# Substitutions in a minibinder against a diguanylate cyclase

Target, diguanylate cyclase from Mesorhizobium sp. L-8-10 (possibly a single domain): MTGLANRAQFEARIAEICQSGGTGGVLMLIDLDGFKKVNDTLGHAIGDECLIEIARRLSAVCQSAELVARIGGDEFAVLFGPGASLQKVEGIARRIVRVAEEPMKCSGRVFRVGASLGYAFAEQETPTAVFTRADRALYAAKATGRRTFSGPQRAPDRCLP

Starting minibinder: MSAREQRAAQYDDFSRSARGSIFIYLMAKENGLDPDESVRRIMRELRERRAAGRIDLEPHEAAAEILRRIRRE

Backbone model:
């Protein structure tokens, strides 16, 4: 439907990224805000068009990604390889949130969704560890009021608590 | 929202989302366990803890604790 990778492909790819020590890659986890209301109010056909359009917007913003996946009904993931700076990753996260908020027009109806996003860098750790940090960041974005992103501030050097 | 209400919401989000089952799936694989069985079993126990108000641990930590117990069996 969306043309994105599926959950199984995401699960395989994140494990592969971490097999070589998992250094420098980035995981982004994304939830749509208000998607259930689109389905409930406007019906499944418009809901499907919403998901297709979000997938198109994500692909356009994330052209440098190694994988863009839909992992659930309104849940998406993006994997980037090593080499991305914190500044570049934050810029991509900000663009994703902004483009997700842009109005959609389907069958003469104009509506909006939002997106909440959490991200984390792989730092010589297991897939579970990086996934946990991205998931916690996503939850923090949702708890802050949604339609935003959160990511790690990199830990201070080891002489700080 | 209170810290307790936030924790309860974390459990609900974890249980309803694809991300919760993906976390358990990955963790089970890393520990040599059947991932599908682990998702079913650990999610069931997390829901029981949520219903009983035993939510002091974050869902990820609770899932890891349950997995460690399963590994010792």
């Amino acid at each position: 439907m969306t043309g994105l990778a599926n959950r199984a492909q995401f699960e395989a790819r994140i494990a592969e990224i971490c097999q070589s020590g998992g250094t420098g890659g980035v995981l982004m986890l994304i939830d749509l805000d208000g998607f259930k209301k689109v389905n409930d109010t406007l019906g499944h056909a418009i809901g499907d068009e919403c998901l297709i359009e979000i997938a198109r917007r994500l692909s356009a913003v994330c052209q440098s990604a190694e994988l863009v996946a839909r992992i659930g009904g309104d849940e998406f993931a993006v994997l980037f390889g090593p080499g991305a700076s914190l500044q570049k990753v934050e810029g991509i996260a900000r663009r994703i949130v902004r483009v997700a908020e842009e109005p959609m027009k389907c069958s003469g109806r104009v509506f909006r969704v939002g997106a909440s996003l959490g991200y984390a860098f792989a730092e010589q750790e297991t897939p579970t560890a990086v996934f946990t940090r991205a998931d916690r960041a996503l939850y923090a974005a949702k708890a802050t009021g949604r339609r935003t992103f959160s990511g790690p501030q990199r830990a201070p050097d080891r002489c700080l608590p | 929202m209170s810290a307790r209400e936030q924790r309860a919401a974390q459990y609900d989000d974890f249980s309803r989302s694809a991300r919760g089952s993906i976390f358990i799936y990955l963790m089970a694989k890393e520990n040599g366990l059947d991932p599908d069985e682990s998702v079913r079993r650990i999610m069931r126990e997390l829901r029981e803890r949520r219903a009983a108000g035993r939510i002091d641990l974050e869902p990820h930590e609770a899932a890891a604790e349950i997995l460690r117990r399963i590994r010792r069996e």

All structures and changes in binding described here were predicted by computer, and none was measured experimentally.

## Step 1: Q10R and E30K

Q10R with E30K was predicted to be harmful. In the binder's first helix, R10 lay against target Y139 as the glutamine had. In the second helix, E30 had packed against target T126 and T128 and hydrogen-bonded to T128, whereas lysine only grazed T126. Binder M27 also lost its backbone hydrogen bond to T128. Lysine cannot accept hydrogen bonds as a carboxylate does, but either substitution could have caused the decline.

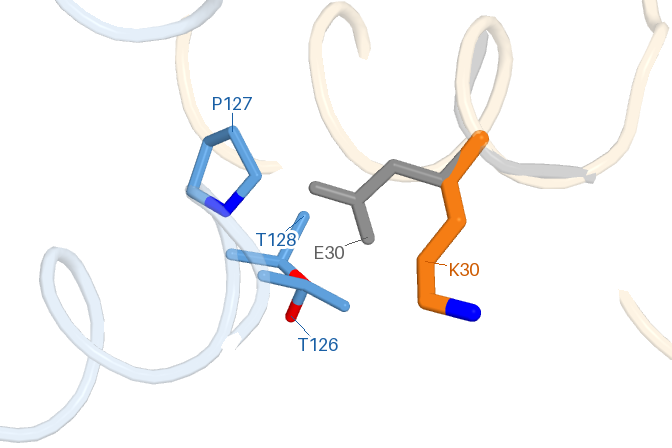
E30K beside target T126, P127 and T128, with the old side chain gray, the new one orange and target residues blue. Dashes in these pictures mark polar contacts in a single prediction; the text goes by what most predictions agree on, which may be fewer bonds.

## Step 2: E30S

E30S alone was predicted to be harmless, though no improvement, and the starting design remained the running best. The short serine made no lasting target contact, binder L26 came away from target P127, and the M27 bond to target T128 disappeared again. The glutamate's contacts therefore seemed dispensable, and their loss alone was unlikely to explain step 1.

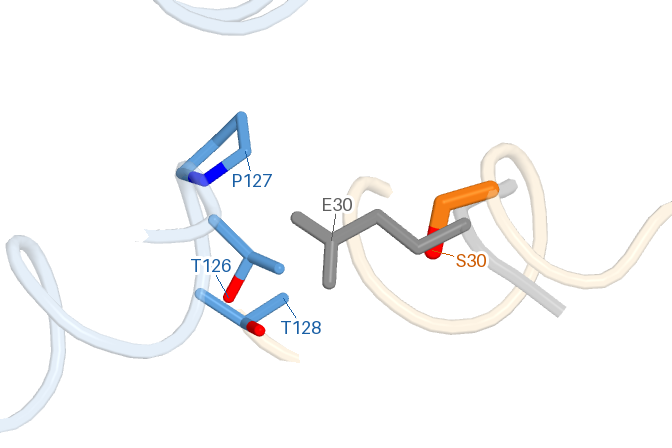
E30S with target T126, P127 and T128.

## Step 3: Q10K, I22A and L26F

Together, Q10K, I22A and L26F were expected to reduce affinity. K10 still rested on target Y139. In the second helix, I22 had packed against target R7, F10, I71 and F131, of which alanine reached only F131. F26 kept the leucine's contacts with target I14, P127 and F131 and added F10, E11 and T128, while binder S21 lost its hydrogen bond to target R7. The larger ring may have failed to compensate for the hydrophobic packing removed at position 22.

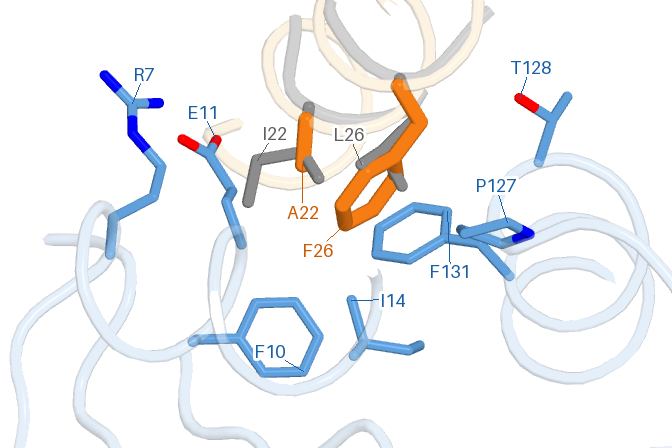
L26F and I22A among target R7, F10, E11, I14, P127, T128 and F131.

## Step 4: A9W and L26Y

The modelled interface deteriorated with A9W and L26Y. In the first helix, W9 packed against target Y139 and K142, where alanine had merely brushed Y139, and binder D13 gained packing and a hydrogen bond with Y139. Y26 packed against target E11 and hydrogen-bonded to its backbone, keeping I14 and P127 but losing F131. That lost hydrophobic contact may have mattered, though the added contacts left the result hard to explain.

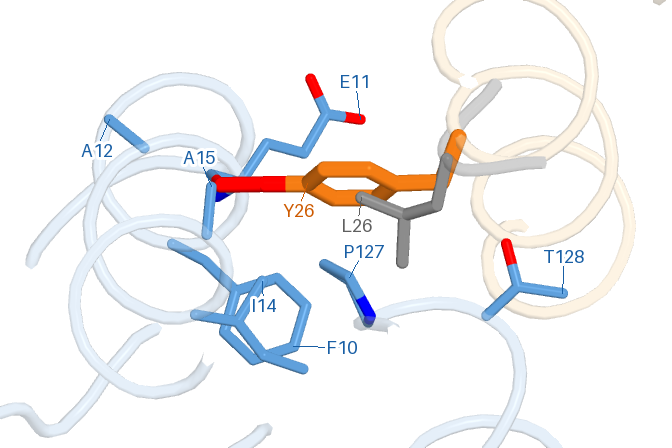
L26Y with target F10, E11, A12, I14, A15, P127 and T128.

## Step 5: D13A, Y25F and E30P

A variant carrying D13A, Y25F and E30P was predicted to bind worse. Alanine in the first helix removed a salt bridge to target K142, along with the aspartate's unfavorable proximity to target D31 and D135. F25 packed against target E11 as tyrosine had. P30 made no persistent contact, and the M27 bond to target T128 was lost. Since serine had been tolerated at position 30, helix strain from proline or the missing salt bridge seemed likelier causes.

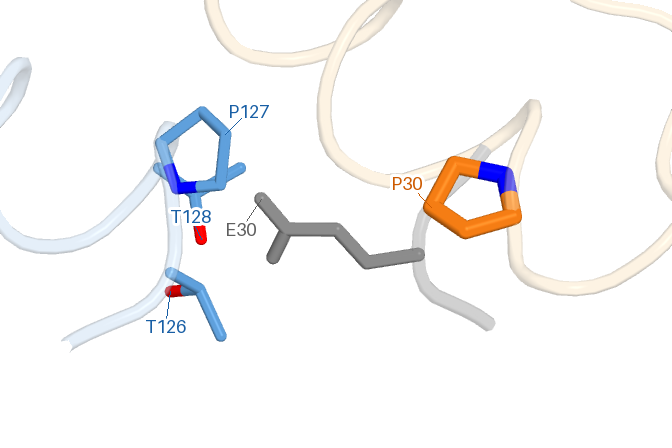
E30P near target T126, P127 and T128.

## Step 6: A18I

A18I was predicted to destabilize the complex severely. A18, in the second helix, had formed a backbone hydrogen bond to target E75, but the variant could not be placed on the target with confidence. Isoleucine has the same backbone groups, so its bulky, branched side chain probably prevented the helix from approaching closely.

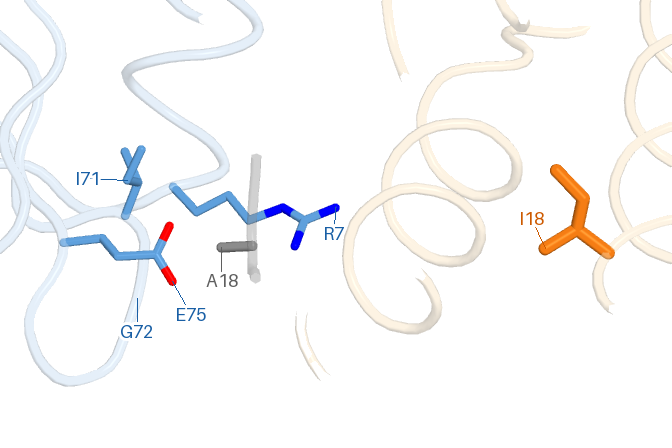
A18I laid onto the earlier design's pose, with target R7, I71, G72 and E75.

## Step 7: F23D and E30V

F23D combined with E30V was expected to reduce affinity sharply. No reliable pose emerged, so new contacts could not be assigned. F23, in the second helix, had packed against target T128 and F131, and putting a charge against that aromatic surface was plausibly costly. Valine, which cannot reproduce the E30 hydrogen bonds and is less suited to helices, may have contributed.

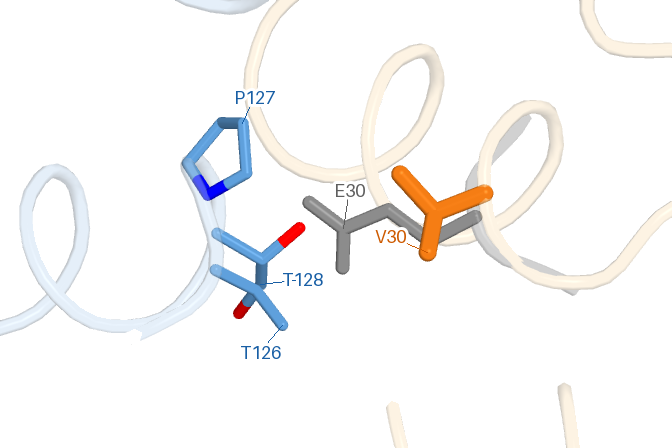
E30V laid onto the earlier design's pose, with target T126, P127 and T128.

## Step 8: S17Y and Y25K

S17Y and Y25K left predicted binding essentially unchanged, and neither was kept. In the loop before the second helix, Y17 packed against target E75, which serine had only skimmed. K25 gave up the tyrosine's packing on target E11 and brought a positive charge near target R7. Elsewhere, binder E61 gained a salt bridge to target R136. These gains and losses may have cancelled.

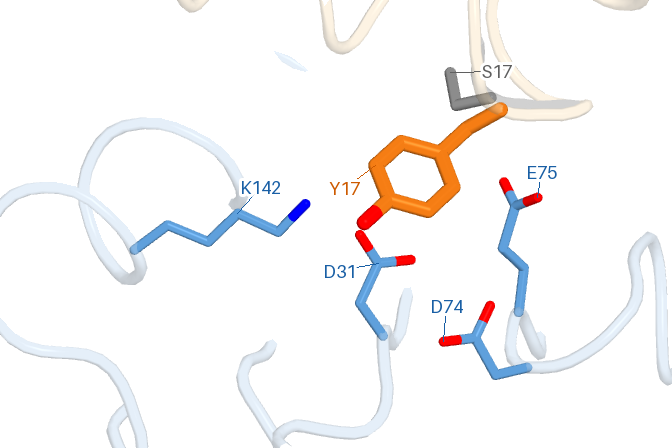
S17Y with target D31, D74, E75 and K142.

## Step 9: Q6R and Y25H

The modelled interface improved with Q6R and Y25H, and this variant became the running best. R6, in the first helix, retained the backbone hydrogen bond to target Y139. H25 still packed against target E11 and now also hydrogen-bonded to it. Binder K29 gained a salt bridge to E11, while I22 lost contact with target F10. Polar partners for this glutamate offered a plausible explanation, although the two substitutions were never tested separately.

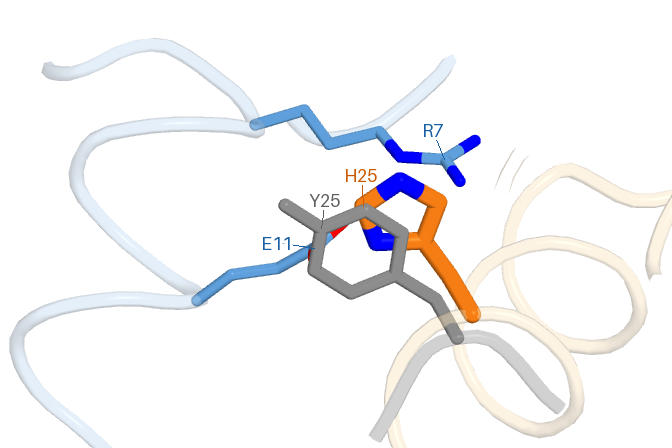
Y25H beside target R7 and E11.

## Step 10: R6L, F14Y and L26V

R6L, F14Y and L26V were predicted to destabilize the complex. L6 preserved the backbone bond to target Y139, and Y14, like phenylalanine, had only marginal contact with target D135. Leucine at position 26 had reached target E11, P127 and F131 in the running best, but valine met only T128. Binder I22 regained target F10, while M27 lost its bond to T128 and E30 came off T126. Valine may have been too short for this hydrophobic patch.

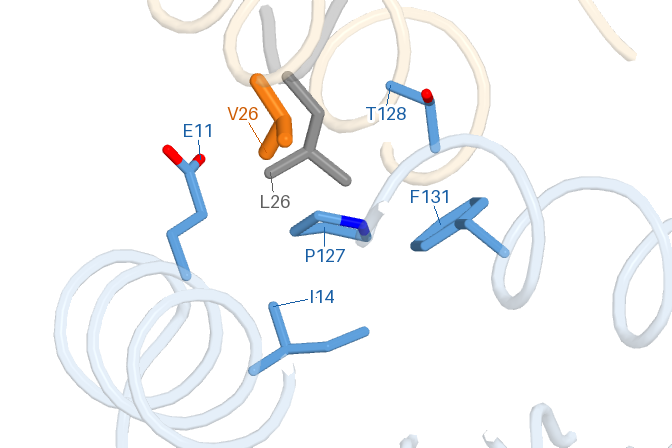
L26V with target E11, I14, P127, T128 and F131.

## Step 11: S21G, L26R and M27W

With S21G, L26R and M27W, all in the second helix, the design was predicted to bind far worse. Glycine lost the serine's hydrogen bonds to target R7. R26 kept target P127 and hydrogen-bonded to the E11 backbone but left F131, and W27 had no consistent contact. Binder H25 and K29 both disengaged from E11, although R19 gained packing on target D135. A flexible glycine and a charge in a hydrophobic site could each have unsettled the helix.

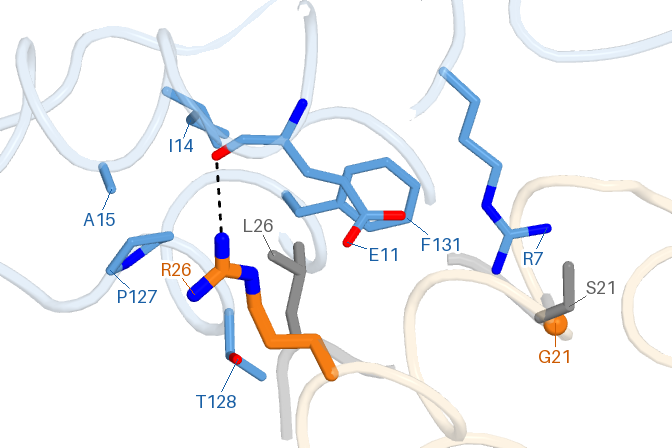
L26R and S21G with target R7, E11, I14, A15, P127, T128 and F131.

## Step 12: R19E, S21G and E30Q

R19E, S21G and E30Q were predicted to be very harmful, and the binder's position became uncertain. R19, in the second helix, had formed salt bridges with target D31, E75 and D135 while packing against L29, F131 and L138. A glutamate would probably be repelled by that acidic cluster. Removing the S21 side chain, which had bonded to target R7, may have added to the damage, whereas E30Q was chemically milder.

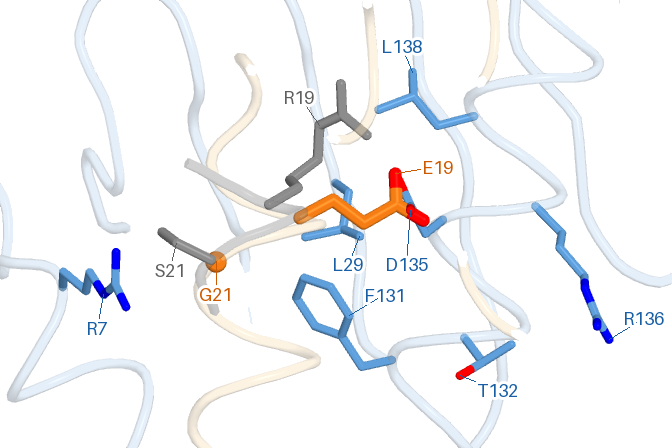
R19E and S21G laid onto the earlier design's pose, with target R7, L29, F131, T132, D135, R136 and L138.

## Step 13: F23A

F23A alone was expected to enhance affinity and was carried into the running best. Alanine gave up the ring's contact with target T128 but still packed against F131. Binder R19 gained packing on target D135, and H60, in the fourth helix, gained a hydrogen bond to target T132. A small nonpolar side chain may have let the binder settle better against this target helix, without the charge that aspartate had introduced in step 7.

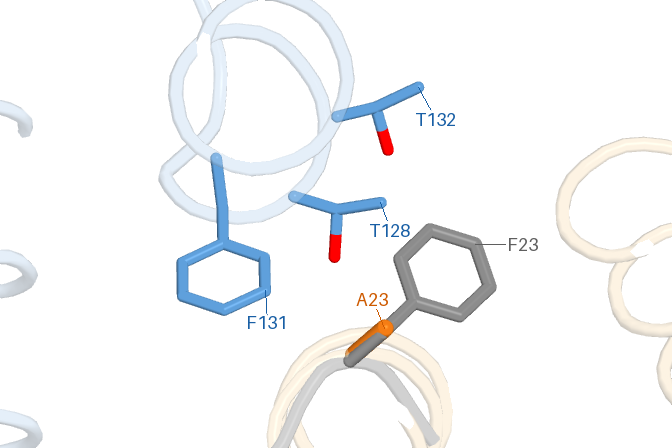
F23A against target T128, F131 and T132.

## Step 14: R19G and E58A

The pair R19G and E58A was predicted to bind worse than the running best. Glycine lost the arginine's salt bridges and packing, leaving only faint contact with target E75, F131 and D135. In the loop before the fourth helix, A58 lost the salt bridge to target R136. Binder H60 gained packing on R136 but lost its bond to target T132. Removing charge pairing at both sites probably explained the decline.

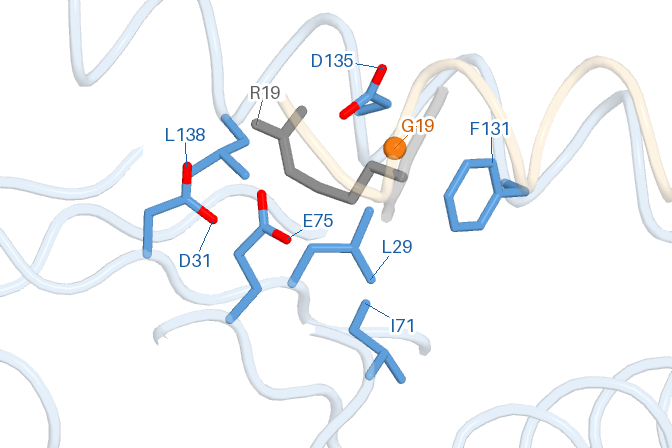
R19G with target L29, D31, I71, E75, F131, D135 and L138.

## Step 15: R19K, I22R and E61S

The modelled interface deteriorated drastically with R19K, I22R and E61S, and no dependable pose remained. Lysine kept the charge at position 19 but lacked the broad guanidinium group that can bridge several carboxylates. Arginine at position 22 put a charge where isoleucine had packed against target R7, E11, I71 and F131. E61 had scarcely reached target R136. Since step 14 had tolerated the loss of R19 better, I22R was a strong suspect, though an unproven one.

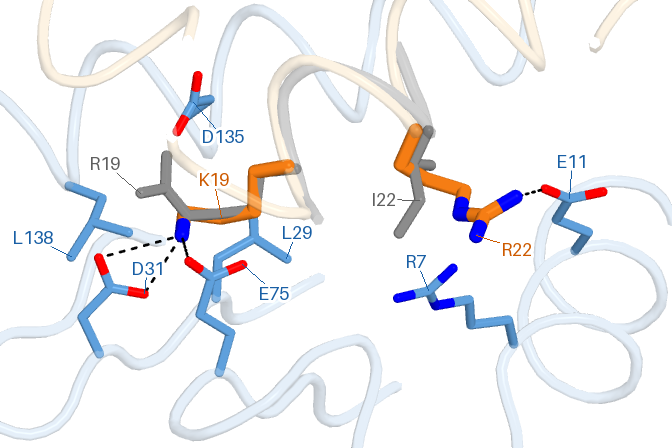
R19K and I22R with target R7, E11, L29, D31, E75, D135 and L138.

## Step 16: A9G, V39I and E58D

A9G, V39I and E58D were predicted to be helpful, and all were kept in the running best. G9 and the third helix's I39 came into slight contact with target Y139 and R7, respectively, where their predecessors had made no lasting contact. D58 preserved the salt bridge to target R136 with a shorter side chain. Binder Q10 gained a backbone hydrogen bond to Y139, but target E11 lost its I22 packing, H25 hydrogen bond and K29 salt bridge. The contacts did not clearly explain the improvement.

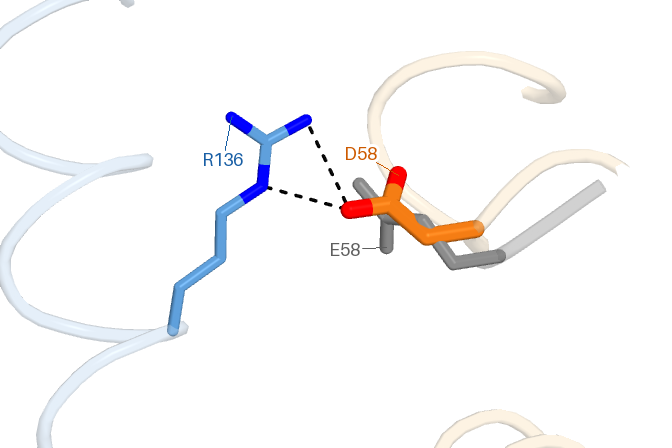
E58D beside target R136.

## Step 17: H25R, L26Y and E30L

H25R, L26Y and E30L were expected to reduce affinity greatly and were not kept. R25 replaced the histidine's packing on target E11 with a salt bridge but sat near the positive target R7. Binder K29 also paired with E11. Y26 retained target I14, P127 and F131 and added E11 and T128, while L30 lost the glutamate's contacts. Binder S21 and M27 lost their hydrogen bonds to R7 and T128. Repulsion and crowding may have outweighed the new interactions.

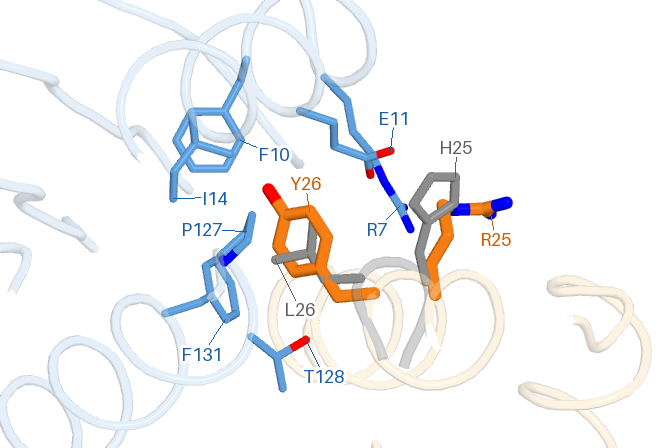
L26Y and H25R with target R7, F10, E11, I14, P127, T128 and F131.

## The final design

The best design came from step 16 and differed from the start by Q6R, A9G, F23A, Y25H, V39I and E58D. It was predicted to bind far better than the starting minibinder, with a confidently modelled interface.

Final sequence: MSARERRAGQYDDFSRSARGSIAIHLMAKENGLDPDESIRRIMRELRERRAAGRIDLDPHEAAAEILRRIRRE

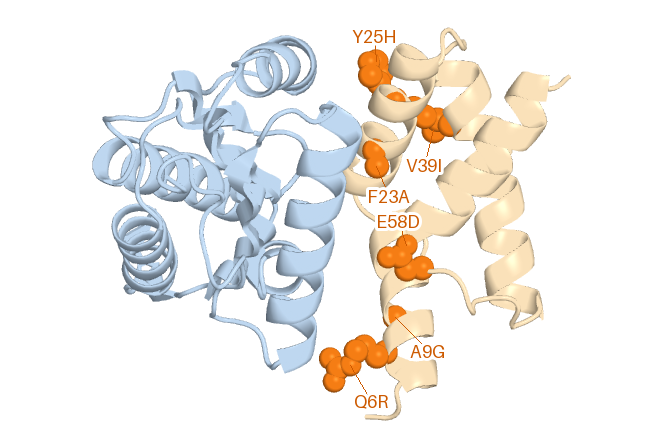
The whole final complex, with the target pale blue, the binder pale orange and side chains that differ from the start as orange spheres.

## What the predictions favored against this target

The binder's second helix carried most of the modelled interface. The predictions favored arginine at position 19, facing target D31, E75 and D135, and medium-sized aliphatic residues at 22 and 26, against target I71, F131, I14 and P127. Every variant that altered these positions fared worse, though each carried other substitutions too. Single substitutions gave firmer evidence for alanine over isoleucine at 18 and over phenylalanine at 23, and showed that serine could replace E30.

Around this core, the favored design had S21 hydrogen-bonding to target R7 and H25 resting on target E11. Binder R6, Q10 and D13 lined target Y139, with D13 also pairing with K142. Binder H60 hydrogen-bonded to target T132 and D135, and acidic residues at 58 and 61 met target R136.

The predictions argued against bulk at 18, a negative charge or missing side chain at 19, and charges at 22, 23 or 26. They also disfavored variants with glycine at 21 or an aromatic ring at 26, even where the ring added contacts.